A minibinder on the helical face of a DNA glycosylase H2TH domain

The surface covered by the binder was mostly helical, a patch of nonpolar and small polar side chains bordered by lysines and glutamates. It belonged to a DNA glycosylase/AP lyase H2TH DNA-binding domain-containing protein from Bacillota, and the sequence may represent just one domain. All structures and binding effects described here were computed, and none was measured.

The target sequence was MLDKARSKIDPLSDKFDFEYFKSLYSEEEKKISIKEFLATKQRIPGLGNGVLQDILFIAKIHPRRKMGTLSKEEFFALYTCVKNTLKEMTDKGGRDTEKDLFGNNGGYCTKLSAKTINDPCKVCEGNIIKEAYMGGNIYYCPNCQKK

The starting binder, 87 residues long, was SDDVEEMFAAFLKAAAQGNQALLRLLFKTAGDYIKEYNRRLERGEGEEEVEAARREFREFFEYLSENKSEAMDAELLRMIRELLGRL

Modelled complex:
């Protein structure tokens, strides 16, 4: 069975539209988590563990949430967050938790990261949770992000 | 279309939640739709369909401006005015 990972569309391209995003999702993805969907098989080039934290916080979706439970509007919101957050991070020279070739931190201020773990949630002022999941740390607000 | 309907539903949900960050991203996505509509009008492509879509967008964003302004910060209100200016 031929793997389609070789010809994935760049999320910064105009070709990465909602129809393309929908084409990445099928029956086999219903049972996997949002983190697994976004961050594996190079479905979305450039979207790694550090990037997905803010995407899911803005969309108010828990990283362990199963893809099949998303409403149509939540799925569109996820698409919007993926595309526009990656563009913003790129336009601003990367996340404030990473350095460029000259040693400068990126200009994108992360909402959920190691830099912010001790800060209260900016929406509900509750505690942010850090835990290991799928080979990396996830950061989320359990009050705001629906499982 | 179904995509536009899903986007408008996402706008209304984000507004009800007071989710300023998601609203800002949804406005950027709406701007991409309008940019494409205006490009098609310049080229004479599908003028009837494009004008109908632009009217639908104008009506929706006028509704947001008139009825959901309290749910949006000053930046978002400026974005909605700029977006309406392109329609």
């Amino acid at each position: 069975m031929l793997d389609k990972a070789r010809s994935k569309i760049d999320p910064l391209s105009d070709k990465f539209d909602f129809e393309y995003f929908k084409s990445l999702y099928s029956e086999e993805e219903k049972k996997i988590s949002i983190k697994e969907f976004l961050a594996t098989k190079q479905r979305i080039p450039g979207l790694g563990n550090g990037v997905l934290q803010d995407i899911l916080f803005i969309a108010k979706i828990h990283p362990r949430r199963k893809m099949g439970t998303l409403s149509k509007e939540e799925f569109f919101a996820l698409y919007t967050c993926v595309k526009n957050t990656l563009k913003e991070m790129t336009d601003k020279g990367g996340r404030d938790t990473e350095k460029d070739l000259f040693g400068n931190n990126g200009g994108y201020c992360t909402k959920l990261s190691a830099k912010t773990i001790n800060d209260p949630c900016k929406v509900c002022e509750g505690n942010i949770i850090k835990e290991a999941y799928m080979g990396g740390n996830i950061y989320y607000c359990p009050n705001c992000q629906k499982k | 279309s179904d995509d536009v309907e899903e986007m408008f539903a996402a706008f209304l949900k984000a507004a009800a939640q007071g989710n300023q960050a998601l609203l800002r991203l949804l406005f950027k996505t709406a701007g991409d739709y309008i940019k494409e509509y205006n490009r098609r009008l310049e080229r004479g492509e599908g003028e009837e369909e494009v004008e109908a879509a632009r009217r639908e967008f104008r009506e929706f964003f006028e509704y947001l401006s008139e009825n959901k302004s309290e749910a949006m910060d000053a930046e978002l209100l400026r974005m909605i005015r700029e977006l309406l200016g392109r329609l």

The binder's first helix lay along target Phe18, Lys72, Glu74 and Phe76, and its second along Ile58 and the stretch from Phe76 to Asn84. Each step mutated the running best, initially this starting design.

The first step, E6I, replaced a glutamate in the binder's first helix that rested against target Lys72. With E6I, the binder's predicted hold on the target tightened greatly. Ile6 kept Lys72 and reached Phe76, while binder Ala9 and Ala10 settled against target Glu73 and the backbone of binder Leu25 gained a hydrogen bond to target Thr80. A branched hydrocarbon probably suited the aromatic ring better than a carboxylate did. E6I was carried forward.

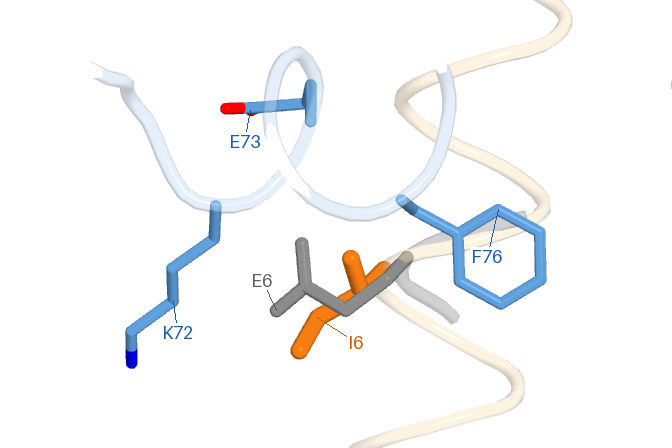
E6I is shown with target Lys72, Glu73 and Phe76, with the old side chain gray, the new one orange and target residues blue. Only one of the repeated predictions is pictured each time, with dashes for its possible hydrogen bonds; the text counts only contacts that most of the models share.

L25N changed a second-helix leucine that lay against target Ile58, Cys81 and Asn84 and hydrogen-bonded through its backbone to Thr80 and Asn84. The result was predicted to be a far looser binder than the running best. No reliable binding arrangement emerged, perhaps because a short polar amide could not replace leucine on this largely nonpolar spot.

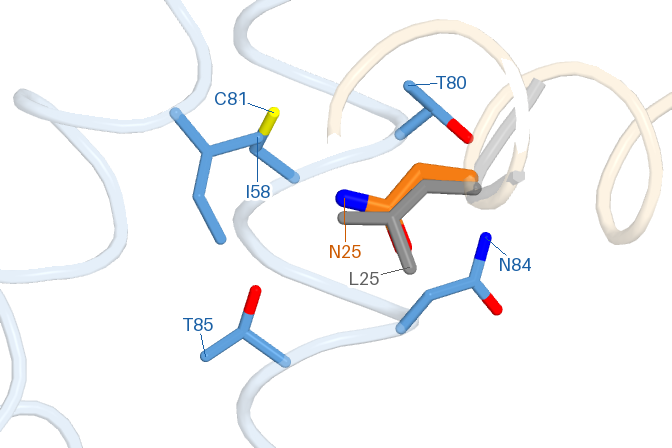
L25N is overlaid on the earlier design's pose, with target Ile58, Thr80, Cys81 and Asn84.

A21P altered an alanine touching target Ile58 at the start of the second helix. Engineered into the running best, it roughly preserved predicted binding. Pro21 still met Ile58, and proline is often tolerated in a helix's first turn. The mutation was not adopted.

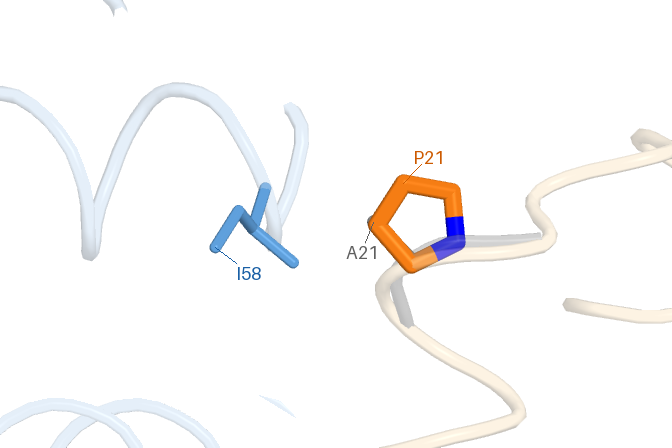
A21P is shown with target Ile58.

K13M replaced a first-helix lysine that formed a salt bridge with target Glu74. With K13M, the binder was expected to bind more tightly. Met13 lay against both Glu73 and Glu74, although binder Ala9 lost touch with Glu73. Covering the glutamates' hydrocarbon stems may have been worth more than an exposed ion pair. K13M joined the running best.

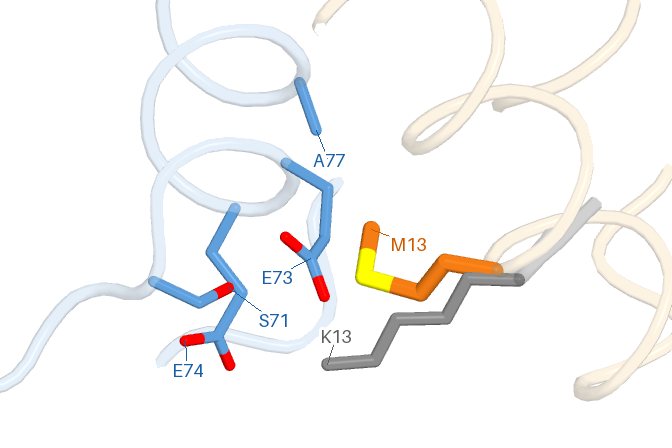
K13M is shown with target Ser71, Glu73, Glu74 and Ala77.

K28I changed a second-helix lysine that leaned on target Asn84. When it was modeled, the complex was strongly destabilized. Ile28 still touched Asn84, and binder Arg24 gained a salt bridge to target Glu88, so the contacts did not explain the loss. Lys28 stayed.

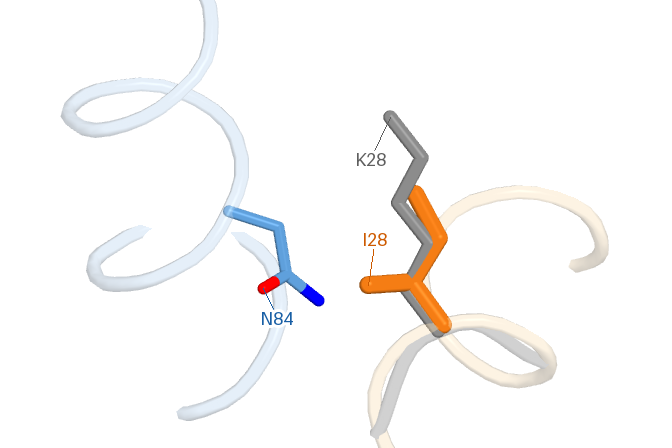
K28I is shown with target Asn84.

T29G removed a second-helix side chain that touched target Phe76 and hydrogen-bonded to Thr80 and Asn84. In predicted binding, the variant fell far below the running best. Gly29 only grazed Asn84, binder Leu25 lost its bond to Thr80, and binder Lys28 parted from Asn84. Threonine probably served this mixed site by offering both a methyl and a hydroxyl, and glycine may also have weakened the helix.

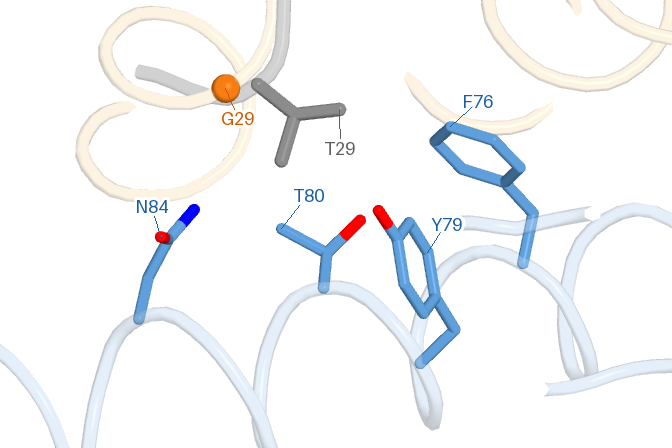
T29G is shown with target Phe76, Tyr79, Thr80 and Asn84.

L26F enlarged a second-helix residue seated on target Phe76 and Thr80. The binder's computed hold loosened. Phe26 kept both partners and added Ala77, and binder Ala9 regained target Glu73, but the bond from binder Leu25 to Thr80 disappeared. The ring may have fitted less well, nudging the helix out of place.

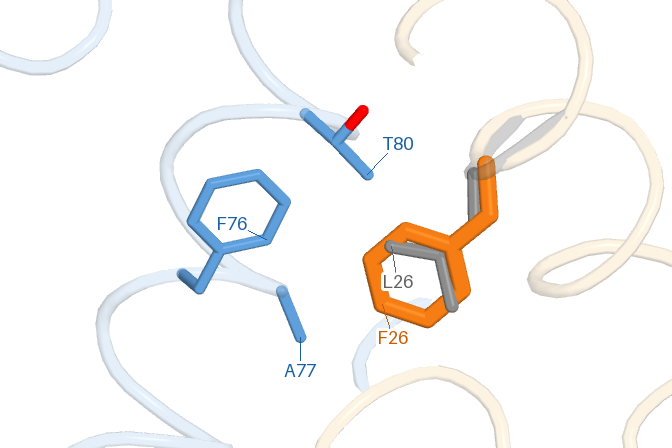
L26F is shown with target Phe76, Ala77 and Thr80.

A21E+Y33W changed two second-helix residues, the alanine on target Ile58 and a tyrosine that only brushed target Phe18 and Phe76. The pair gave a tighter predicted binder than the running best. Glu21 kept Ile58 and formed a salt bridge with target Lys111, despite lying near the like charge of target Glu88, while Trp33 rested on Phe76. Binder Arg24 paired with Glu88, and binder Lys28 left target Asn84. Charge pairing, aromatic packing or both could have helped, but their shares could not be separated. Both mutations were carried forward.

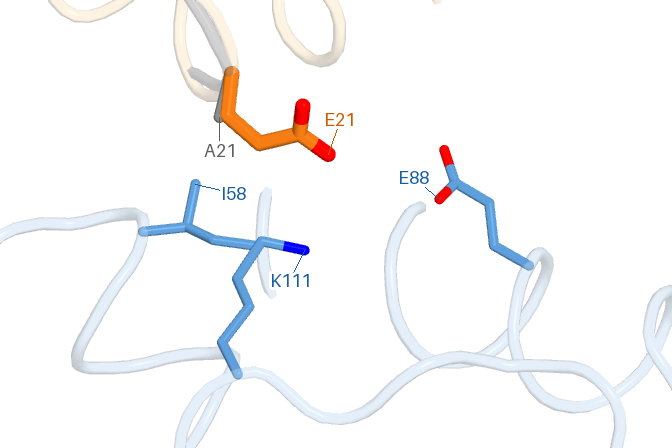
A21E is shown with target Ile58, Glu88 and Lys111.

D3E+M7L altered the first helix, where Asp3 touched target Phe18 and formed a salt bridge with Lys22 close to Glu19, and Met7 lay on target Phe76. Introduced into the running best, the pair loosened predicted binding. Glu3 remained by Phe18 and the like-charged Glu19 but lost the salt bridge, while Leu7 kept Phe76. The missing ion pair was a plausible cause, though neither mutation was tried alone.

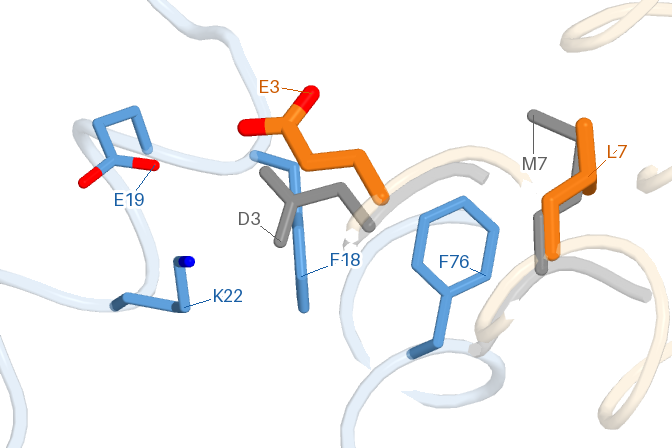
D3E+M7L is shown with target Phe18, Glu19, Lys22 and Phe76.

E21R reversed the charge of the binder residue that touched target Ile58 and paired with Lys111. The binder was expected to bind far less tightly. Arg21 kept Ile58 and bridged to target Glu88, but it brought positive charge near Lys111, and binder Arg24 lost its own bridge to Glu88. The new ion pair apparently displaced an existing one while adding repulsion.

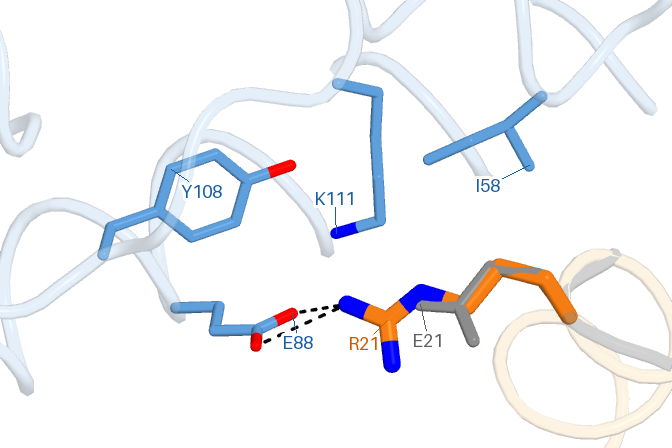
E21R is shown with target Ile58, Glu88, Tyr108 and Lys111.

E21L+L22I replaced the same glutamate and the neighboring leucine, which sat on target Ala77. When the pair was modeled, the complex was greatly destabilized. Leu21 touched target Ile58 and Lys111, and Ile22 reached Ile58, Ala77, Thr80 and Cys81, but the salt bridges from binder positions 21 and 24 were both gone. The extra packing may not have repaid their loss, or isoleucine may have fitted poorly.

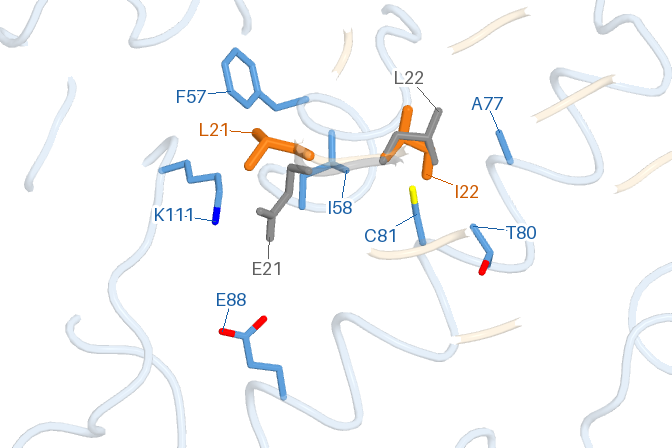
E21L+L22I is shown with target Ile58, Ala77, Thr80, Cys81, Glu88 and Lys111.

N19M+E21Q changed the Lys111 partner again, together with an asparagine in the binder's loop that hydrogen-bonded to the backbone of target Ile58 and touched Lys60. This variant greatly underperformed the running best in predicted binding. The binder shifted, leaving Met19 on Lys60 and Gln21 on Lys111 without the former hydrogen bond or salt bridge. Binder Ala10, Met13 and Arg24 lost target Glu73, Glu74 and Glu88, respectively. Removing two polar anchors together probably allowed the movement.

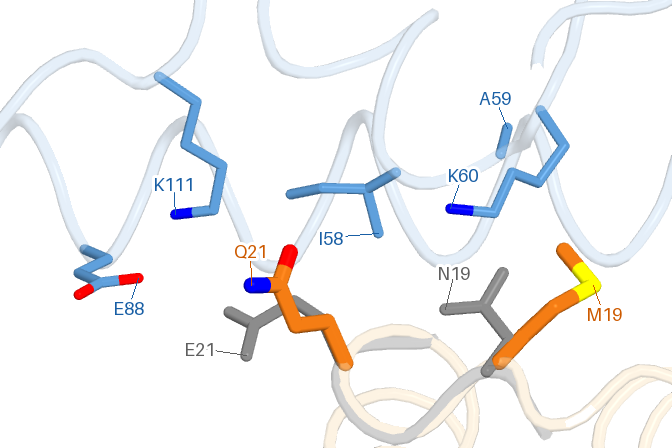
N19M+E21Q is shown with target Ile58, Ala59, Lys60, Glu88 and Lys111.

A10R replaced a first-helix alanine tucked against target Glu73 and Phe76. With A10R, the predicted hold loosened sharply. The binder could no longer be placed with confidence. Although arginine might have paired with a nearby glutamate, there was probably no room for it.

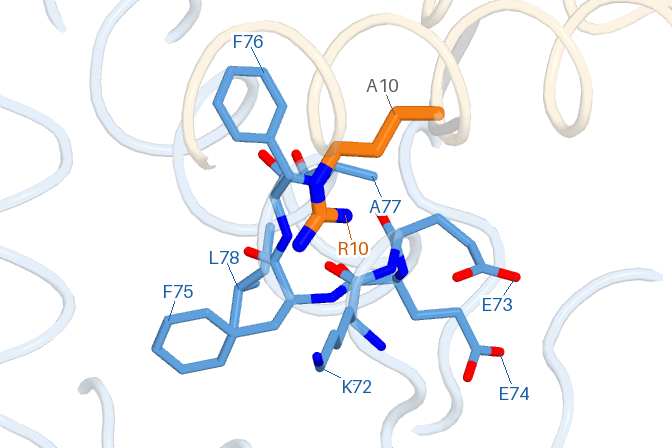
A10R is overlaid on the earlier design's pose, with target Lys72, Glu73, Glu74, Phe76 and Ala77.

M7I+A10H changed that alanine along with the binder methionine on target Phe76. The resulting binder was computed to be far looser than the running best. Its position on the target was uncertain. Crowding by histidine would agree with A10R, but a contribution from the stiffer Ile7 could not be excluded.

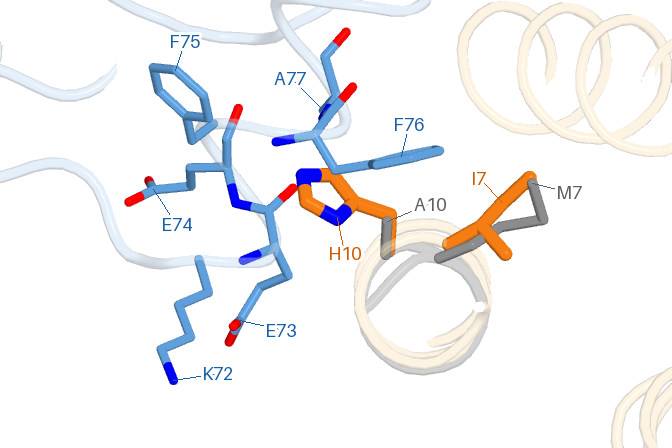
M7I+A10H is overlaid on the earlier design's pose, with target Lys72, Glu73, Phe76 and Ala77.

L22F put a ring in place of the second-helix leucine on target Ala77. Built into the running best, it greatly loosened predicted binding. Phe22 added target Thr80 and Cys81, but binder Ala10 and Thr29 lost Phe76 and binder Leu25 lost its bond to Thr80. The ring seemed to prop the surfaces apart. As with Ile22, touching more residues did not mean a better fit.

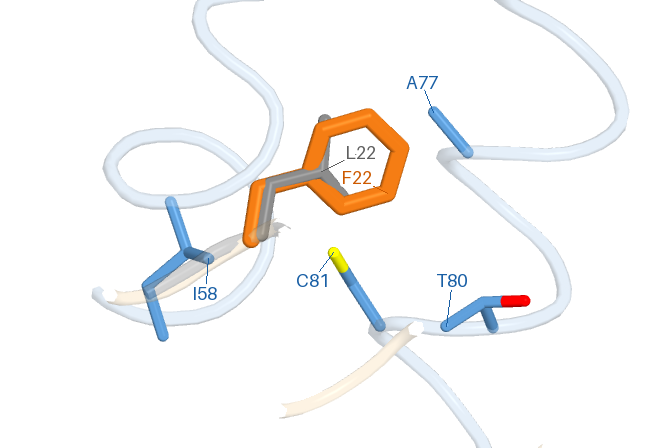
L22F is shown with target Ile58, Ala77, Thr80 and Cys81.

L26V shortened the binder leucine on target Phe76 and Thr80. The binder was expected to bind much less tightly. Val26 scarcely reached either residue, and binder Thr29 lost Phe76, although binder Ala9 regained target Glu73. Together with L26F, this suggested a site sized for leucine, where a gap cost more than excess bulk.

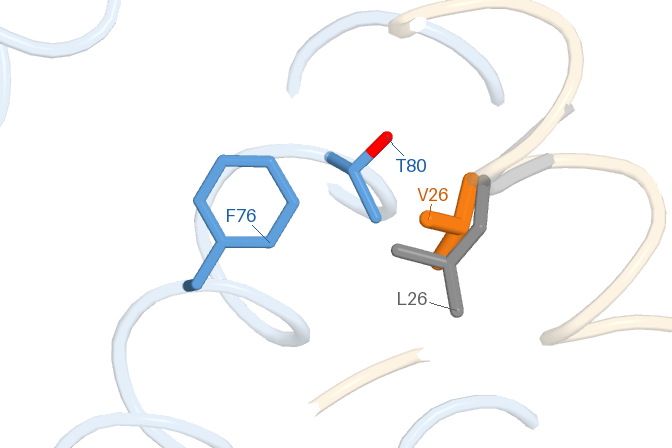
L26V is shown with target Phe76 and Thr80.

E21Y+T29Y replaced the binder glutamate paired with target Lys111 and the threonine that touched target Phe76 and bonded to Thr80 and Asn84. In the model, the complex was strongly destabilized. Tyr21 met target Ile58, Lys111 and Val123, and Tyr29 met Phe76 and Tyr79, but the original salt bridge and hydrogen bonds vanished. Binder Leu25 also lost its bond to Thr80, and binder Trp33 left Phe76. Aromatic bulk apparently could not replace these polar links, though the blame could not be divided.

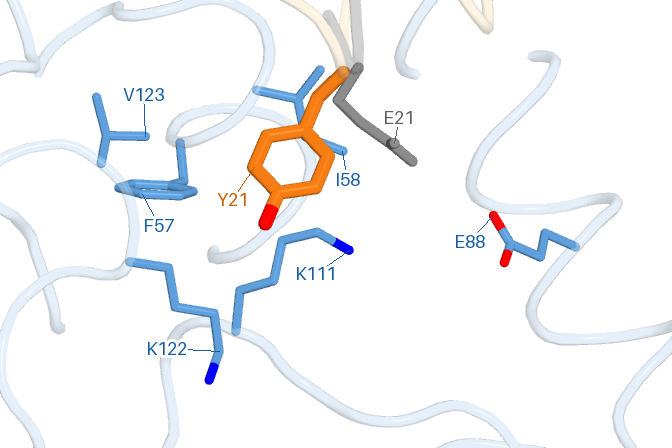
E21Y is shown with target Ile58, Glu88, Lys111 and Val123.

A9L enlarged a first-helix alanine that only skimmed target Glu73. The variant stood far below the running best in predicted binding. Leu9 made equally little contact, so the interface offered no clear explanation.

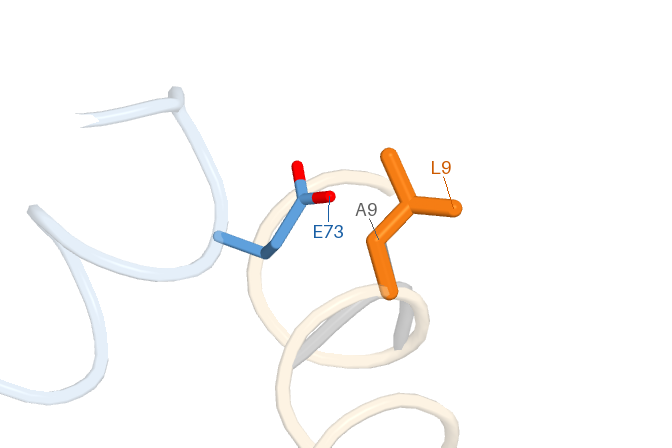
A9L is shown with target Glu73.

S65A changed a serine in the binder's third helix that had no lasting contact with the target. The predicted hold was essentially unchanged. Ala65 also stayed clear of the target, which probably accounted for the indifference, and the mutation was not adopted.

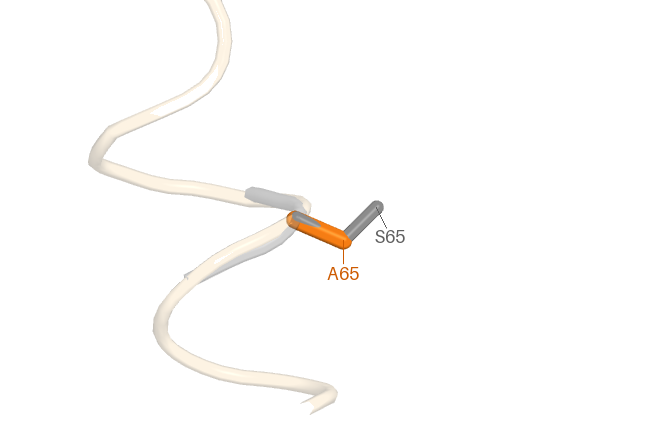
S65A is shown with no target residue near enough to be drawn.

The best design overall carried E6I+K13M+A21E+Y33W. It had a confidently modeled interface and was predicted to bind far more tightly than the starting design.

Its sequence was SDDVEIMFAAFLMAAAQGNQELLRLLFKTAGDWIKEYNRRLERGEGEEEVEAARREFREFFEYLSENKSEAMDAELLRMIRELLGRL

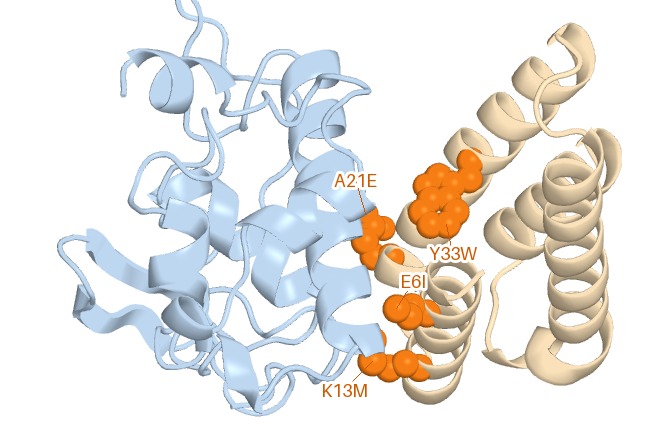
The whole final complex shows the target in pale blue and the binder in pale orange, with side chains that differ from the start as orange spheres.

The predictions favored a closely fitted nonpolar core around target Phe76, formed by binder Ile6, Met7, Ala10, Leu26, Thr29 and Trp33. They favored leucine at binder positions 22, 25 and 26 to cover target Ile58, Ala77, Thr80 and Cys81, a small residue at position 10, and methionine over lysine at position 13 beside target Glu73 and Glu74. Binder Thr29 supplied compact hydrogen bonding to target Thr80 and Asn84. Around this core, the preferred design linked binder Asp3 to target Lys22, binder Asn19 to the target Ile58 backbone, binder Glu21 to target Lys111 and binder Arg24 to target Glu88, although the individual worth of these links, like that of Trp33, was not isolated.

In the binder, the predictions disfavored bulk at position 10, rings at 22 and 26, shorter side chains at 25, 26 and 29, and positive charge at 21. They also preferred Ala9 to leucine and Lys28 to isoleucine, for reasons the contacts did not reveal. Added packing was favored only when it left the hydrogen bonds to target Thr80 and Asn84 intact.